Nanobody variants against a DUF4252 domain-containing protein from Bacteroidia

The target is a DUF4252 domain-containing protein from Bacteroidia, and the binder is a nanobody whose residues are numbered sequentially along the chain shown.

Target sequence: MKKTLSILSLIFLFTTVVEAQTIDKFFKKYSNDDNFEYISVGKGMMKFASIFTDYSVLTDGTLETVSSLKVLKLKKESATETLSDKFTKEIEKLIEKGDFETSLEKRDKNSRTYIYKRVDKRANADVIVYSKDITGVSVVWLKGKTSQEEAERFQEEKATKGKEE

Starting nanobody sequence: QVQLQESGGGLVQAGGSLRLSCTASGRSISTYNMGWFRQAPGKDREFVAAIHPSGIPADNAGSVKGRFTISRDNAKNTVYLQMNSLKPEDTAVYYCAALEINKRNPFLKKFYWGQGTQVTVSS

Folding the sequences together gives this model.
């Protein structure tokens, strides 16, 4: 038991570093899958994409600016219960491992929407919007900047949660 | 699905003017944000100008501010780029872009591109 815990601790440290790139891998995995619609808007196109869009409202007040936007949407005609559950479970795993916090959870009779955020010391943020309704399942990944106040708040919460370990 | 075709490119002397046209087919552009981009050899495609369905333009890229004017004629399903006081640095392939915004899901940003038209400004 003690020997097993020591080995697992070392493996966890190394695997945690490797898994810090899971958002990119998740989107890359599904971006070539014909069951999904994939949209990617990089920094050069975000000026055009953002002209008349308020991303602060769309991200529950998190992002002041957006530098990239990626969307995965499971096509309605491809949405079996098995594929939808697999996609959803992979998203849940990504959130659990990625130091995200829940910004908003909205559940209606026919729909669910979750907004998750992760913010670093320099106010860089990742926002993931998960939506499931009768038309299907989608995941949106926005990268951008948040306020310095939000960055400080997020780092304080992360440090407190780490001490509970 | 909207299809875009640019025209009006060509060779022009520095200080001259050109007017690019982008005619859409397949759908009306009356509800689309429309824009112009350009790509010089060996460089990334860059934003030039954009215009709202209402006819209100956004600010142009700094490099073309005051020289280029975007406009639209929804009845002709066409967007224009008036380029004045042309410089050799404006030499590029110019692309028309259409942005479809889904009212039900504002994250669904669907872009449609034309094939491009060459503009060459000689010194």

Every structure and every gain, loss or tie described here is a computational estimate; none has been measured.

1. Relative to the starting design, the F107M variant is predicted to bind far worse, so the starting design stays the current lead. F107 is in the nanobody's CDR3, where its ring packs on the target's L58, L69, V129, V140 and L142, an entirely greasy set of neighbors. With methionine there, the model no longer settles on a credible placement, so there are no new contacts to compare. Methionine is also hydrophobic, so the likely loss is the broad, rigid aromatic ring.

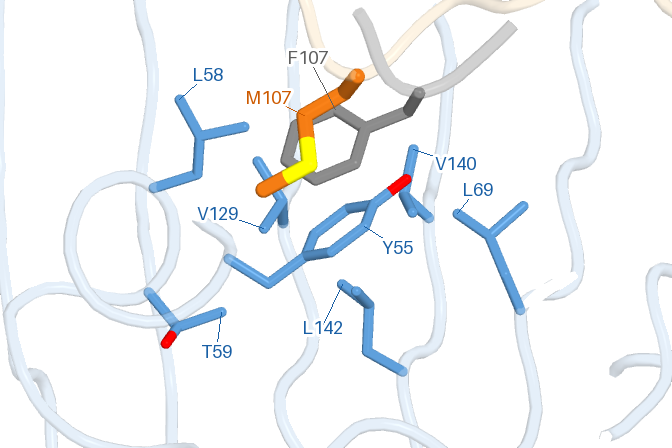
Close-up of F107M, with the old side chain in gray, the new one in orange and the target's Y55, L58, T59, L69, V129, V140 and L142 in blue. Dashes in these pictures mark polar contacts in a single prediction; only those that persist from model to model count as bonds in the text.

2. The grip of the N33D variant on the target is predicted to tighten, and this substitution is carried forward into the current lead. Residue 33 is in CDR1. As asparagine it packs on the target's F52; as aspartate it reaches both F48 and F52. Elsewhere, the binder's F47 gives up its contact with the target's K47. The extra packing on F48 may help, but the new negative charge has no visible partner, so the contacts explain the gain only in part.

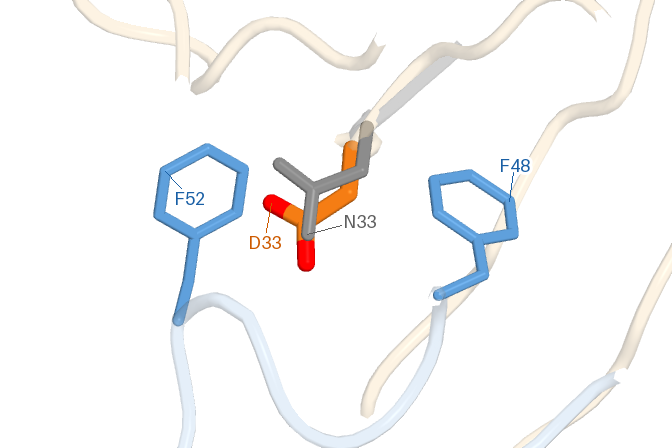
Close-up of N33D, showing the substituted side chain beside the target's F48 and F52.

3. A97W on the binder: binding is predicted to be well down vs. the current lead, which stays as it was. A97 sits in CDR3 and makes only marginal contact with the target's F48. Tryptophan could in principle offer that phenylalanine a large aromatic partner, yet the modelled complex loses its defined arrangement altogether. The plausible reason is size: the largest natural side chain is being placed where one of the smallest had been.

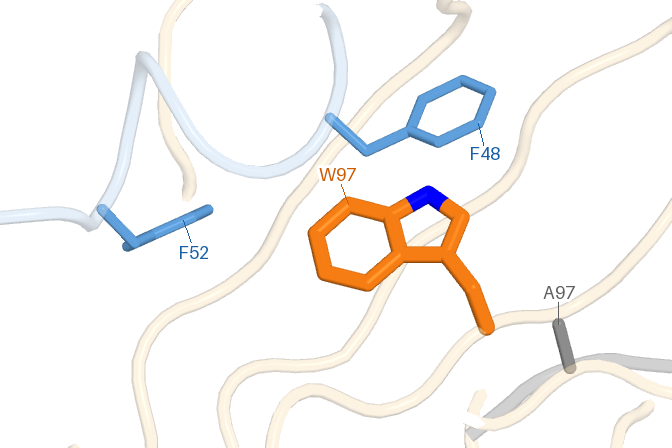
Close-up of A97W, with the target's F48 and F52 drawn.

4. Flagging F111M — predicted to be much looser than the current lead, which is unchanged. F111, also in CDR3, packs on the target's V41, M45 and F48. After the substitution the prediction offers no dependable pose, so the fate of those contacts is unknown. Since methionine keeps the hydrophobic character but not the ring, the inference is that this spot relies on an aromatic side chain.

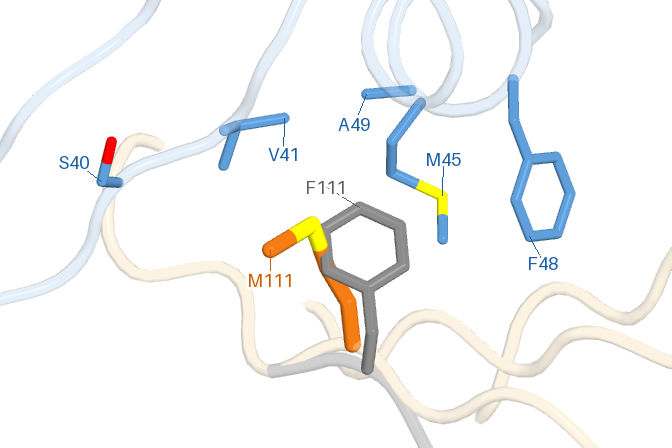
Close-up of F111M, with the target's S40, V41, M45, F48 and A49 drawn.

5. Relative to the current lead, G35I is predicted to bind far worse, and it is not carried forward. G35 belongs to CDR1 and has no side chain; it just grazes the target's F48. Isoleucine adds a branched hydrophobic group, which might have been expected to enjoy that neighbor, but the model cannot place the variant with any confidence. Added bulk at a position that holds a glycine is the likeliest problem.

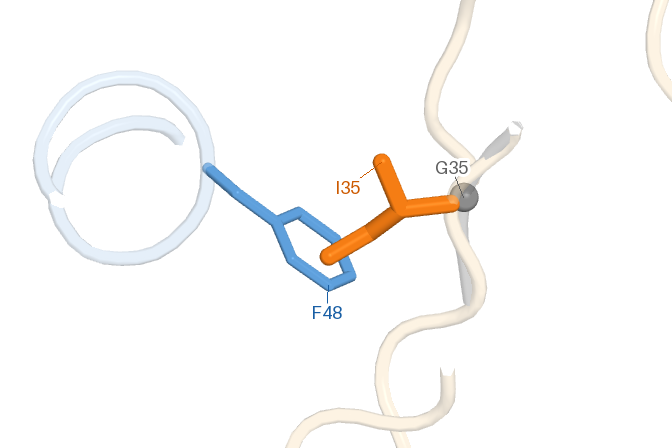
Close-up of G35I, laid onto the earlier design's pose, with the target's F48 drawn.

6. The grip of the A58L variant is predicted to loosen, a plain loss rather than a collapse, and the current lead stands. A58, in CDR2, packs on the target's I51 and F52. The larger leucine keeps I51 but loses F52. Around it, the binder's F47 trades the target's I51 for K47, and the binder's K109 loses its hydrogen bond to the target's Y55. A bigger hydrophobic side chain therefore yields less contact here, perhaps because its size disturbs the neighboring packing.

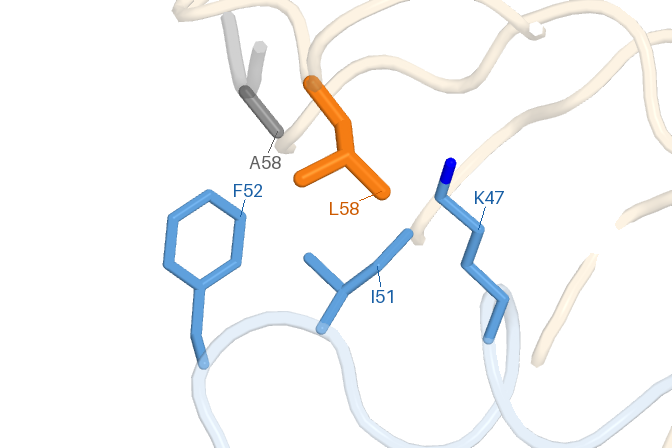
Close-up of A58L, with the target's K47, I51 and F52 drawn.

7. H52M on the binder: binding is predicted to be far down vs. the current lead, which is kept. H52 is in CDR2 and packs on the target's F52, and methionine makes that same contact. The changes lie nearby: the binder's A50 picks up F52, while D33 loses F48 and A58 loses F52. These are modest shifts for so large a predicted drop, and the contacts alone do not account for it.

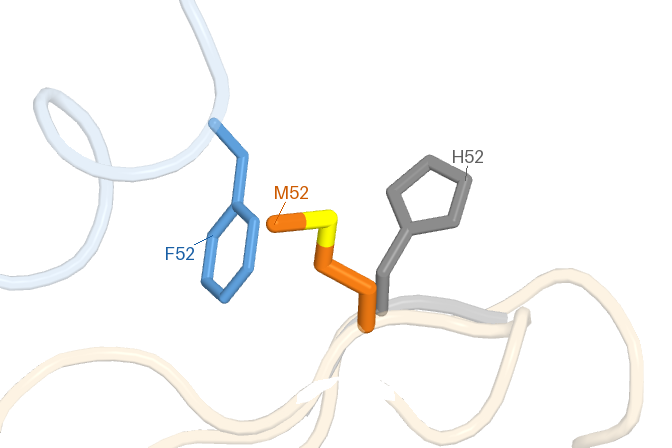
Close-up of H52M, showing both side chains near the target's F52.

8. Flagging L99T — predicted to be far looser than the current lead, which does not change. L99 is a CDR3 residue that packs on the target's F48 and A49. Threonine is shorter and carries a hydroxyl group, and with it the model finds no trustworthy pose. A likely reading is that the smaller, more polar side chain is a poor substitute for leucine against these two nonpolar residues.

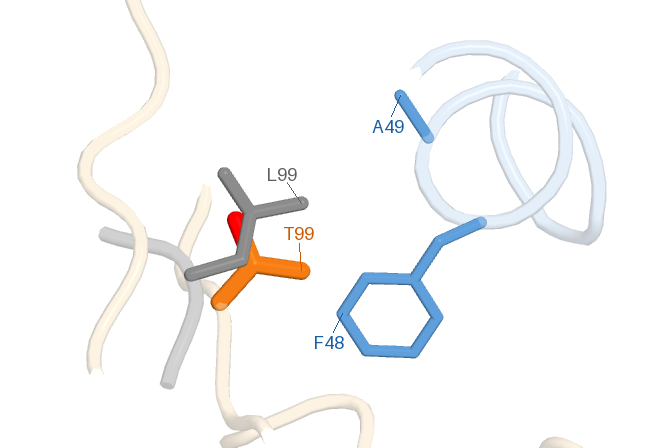
Close-up of L99T, with the target's F48 and A49 drawn.

9. Relative to the current lead, which still has alanine at position 97, A97V is predicted to bind more tightly, and it is carried forward alongside N33D. The alanine's slight brush with the target's F48 becomes proper packing once valine is in place, and the binder's F111 also gains a contact with A49. Valine adds a little hydrophobic surface without the bulk of the tryptophan tried earlier, which suggests that this spot has room for a modest side chain only.

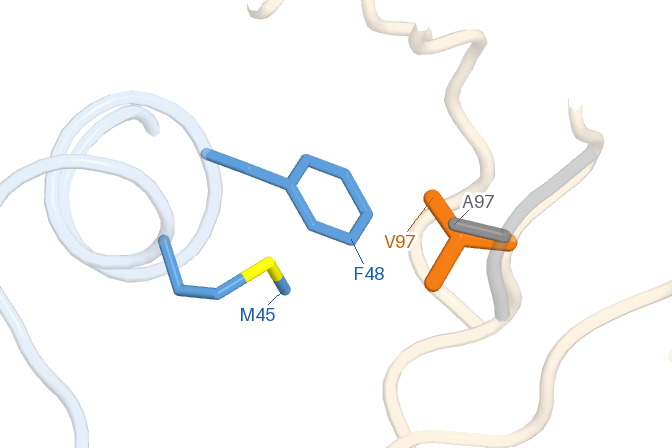
Close-up of A97V, with the target's M45 and F48 drawn.

10. The grip of the F107V variant is predicted to loosen greatly, leaving the current lead in place. In this lead, F107 packs on the target's Y55, L58, L69, V129, V140 and L142. Valine holds only L58 and V140 from that group and adds V71. The binder's K109 also loses its hydrogen bond to the backbone of the target's A49. Valine is hydrophobic but small, so it probably leaves much of the phenylalanine's space unfilled.

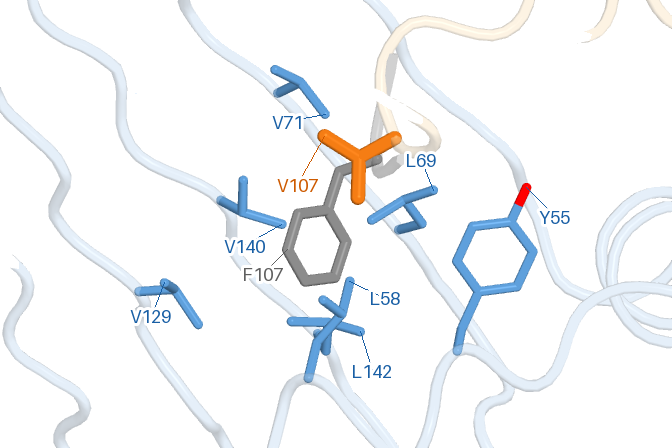
Close-up of F107V, with the target's Y55, L58, L69, V71, V129, V140 and L142 drawn.

11. F107Y on the binder: binding is predicted to be down vs. the current lead, though less severely than with valine, and the lead is retained. Tyrosine keeps the aromatic ring and its packing on the target's L58, V129, V140 and L142, and it gains a hydrogen bond to the backbone of L58. It loses Y55 and L69, and K109 again loses its hydrogen bond to the backbone of A49. The added hydroxyl probably sits poorly among such nonpolar neighbors, even with a hydrogen bond in return.

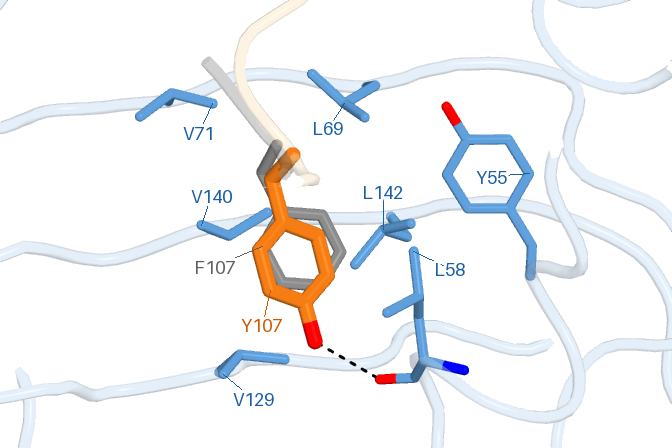
Close-up of F107Y, with the target's Y55, L58, L69, V71, V129, V140 and L142 drawn.

12. Flagging L99R — predicted to be far looser than the current lead, which is unchanged. On contacts alone this variant looks attractive: arginine still packs on the target's F48 and A49 and adds hydrogen bonds to the backbone of both. The one listed loss is the hydrogen bond from the binder's K109 to Y55. The likely cost is placing a positive charge against a nonpolar patch, a penalty that a tally of contacts would not show.

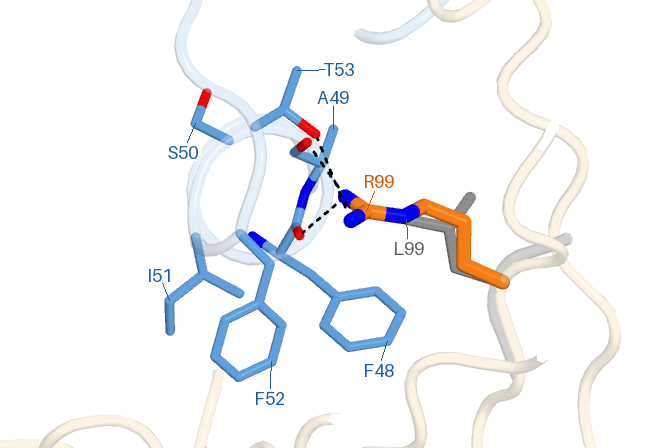
Close-up of L99R, with the target's F48, A49, S50, I51, F52 and T53 drawn.

13. Relative to the current lead, H52A is predicted to bind about the same, so it is not adopted. The much smaller alanine still packs on the target's F52, while the binder's K109 loses its hydrogen bond to the backbone of A49. The histidine ring therefore seems dispensable. By inference, the trouble with methionine at this position comes from what that side chain brings, not from the loss of histidine.

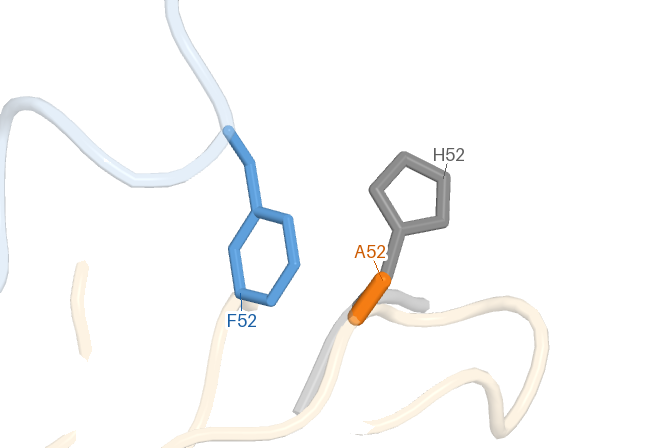
Close-up of H52A, showing both side chains near the target's F52.

14. The grip of the F107G variant is predicted to loosen drastically, and the current lead stays. Glycine removes the whole side chain that packs on the target's Y55, L58, L69, V129, V140 and L142, and the model no longer gives a reliable pose. The simplest inference is that nothing is left to fill this hydrophobic site.

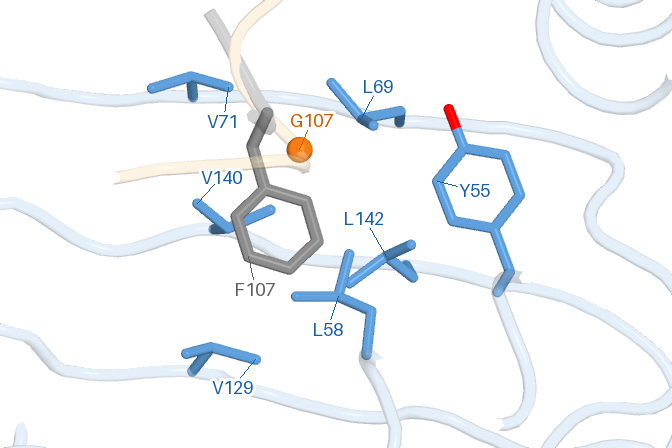
Close-up of F107G, with the target's Y55, L58, L69, V71, V129, V140 and L142 drawn.

15. K109M on the binder: binding is predicted to be up vs. the current lead, and the substitution is carried forward. K109, in CDR3, hydrogen-bonds to the backbone of the target's A49 and to T53 and Y55, and packs on A49 and L69. Methionine gives up all of those hydrogen bonds and packs on V41 and L69. Three other binder contacts also go: D33 with F48, A58 with F52, and F107 with L69. A gain despite these losses suggests that an uncharged, hydrophobic side chain suits this spot better than a charged lysine.

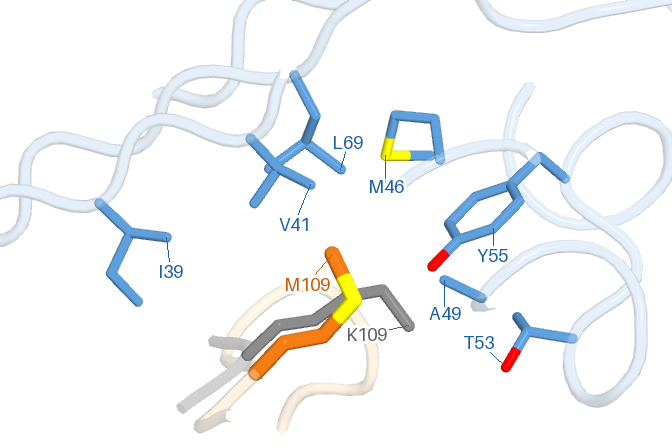
Close-up of K109M, with the target's I39, V41, M46, A49, T53, Y55 and L69 drawn.

The best design overall combines N33D, A97V and K109M, and is predicted to bind far more tightly than the starting nanobody.

Final nanobody sequence: QVQLQESGGGLVQAGGSLRLSCTASGRSISTYDMGWFRQAPGKDREFVAAIHPSGIPADNAGSVKGRFTISRDNAKNTVYLQMNSLKPEDTAVYYCVALEINKRNPFLMKFYWGQGTQVTVSS

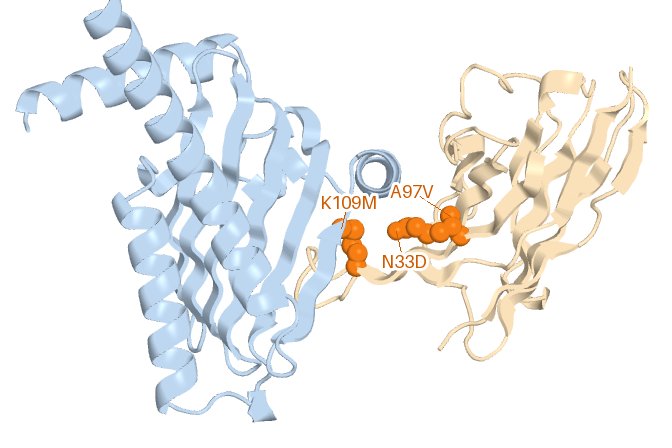
The whole final complex, with the target in pale blue, the binder in pale orange and the side chains that differ from the start as orange spheres.

What this target wants from a binder

The predictions favor a largely hydrophobic CDR3 set against the target's nonpolar surface. Position 107 matters most clearly: it meets Y55, L58, V129, V140 and L142, and phenylalanine is favored there over methionine, valine, tyrosine and glycine. It wants a full aromatic ring without a polar group. Position 111, against V41, M45 and F48, also appears to want its phenylalanine, though only methionine was tried. Position 99 favors leucine against F48 and A49; the models tolerate neither the polar threonine nor the charged arginine.

Size needs care around F48 and F52. Position 97 favors valine over alanine but not tryptophan, glycine is favored over isoleucine at 35, and alanine is preferred to leucine at 58. Position 52 accepts histidine or alanine but not methionine. Aspartate is favored at 33, for reasons the contacts leave partly open.

At 109, methionine is favored over lysine even though it forfeits several hydrogen bonds. With L99R and F107Y, that is the broadest caution here: on this greasy surface, added hydrogen bonds are not a dependable sign of stronger predicted binding. The binder's F37 and F47 also pack on the target's F48 in the final model, but neither was varied, so their importance remains untested.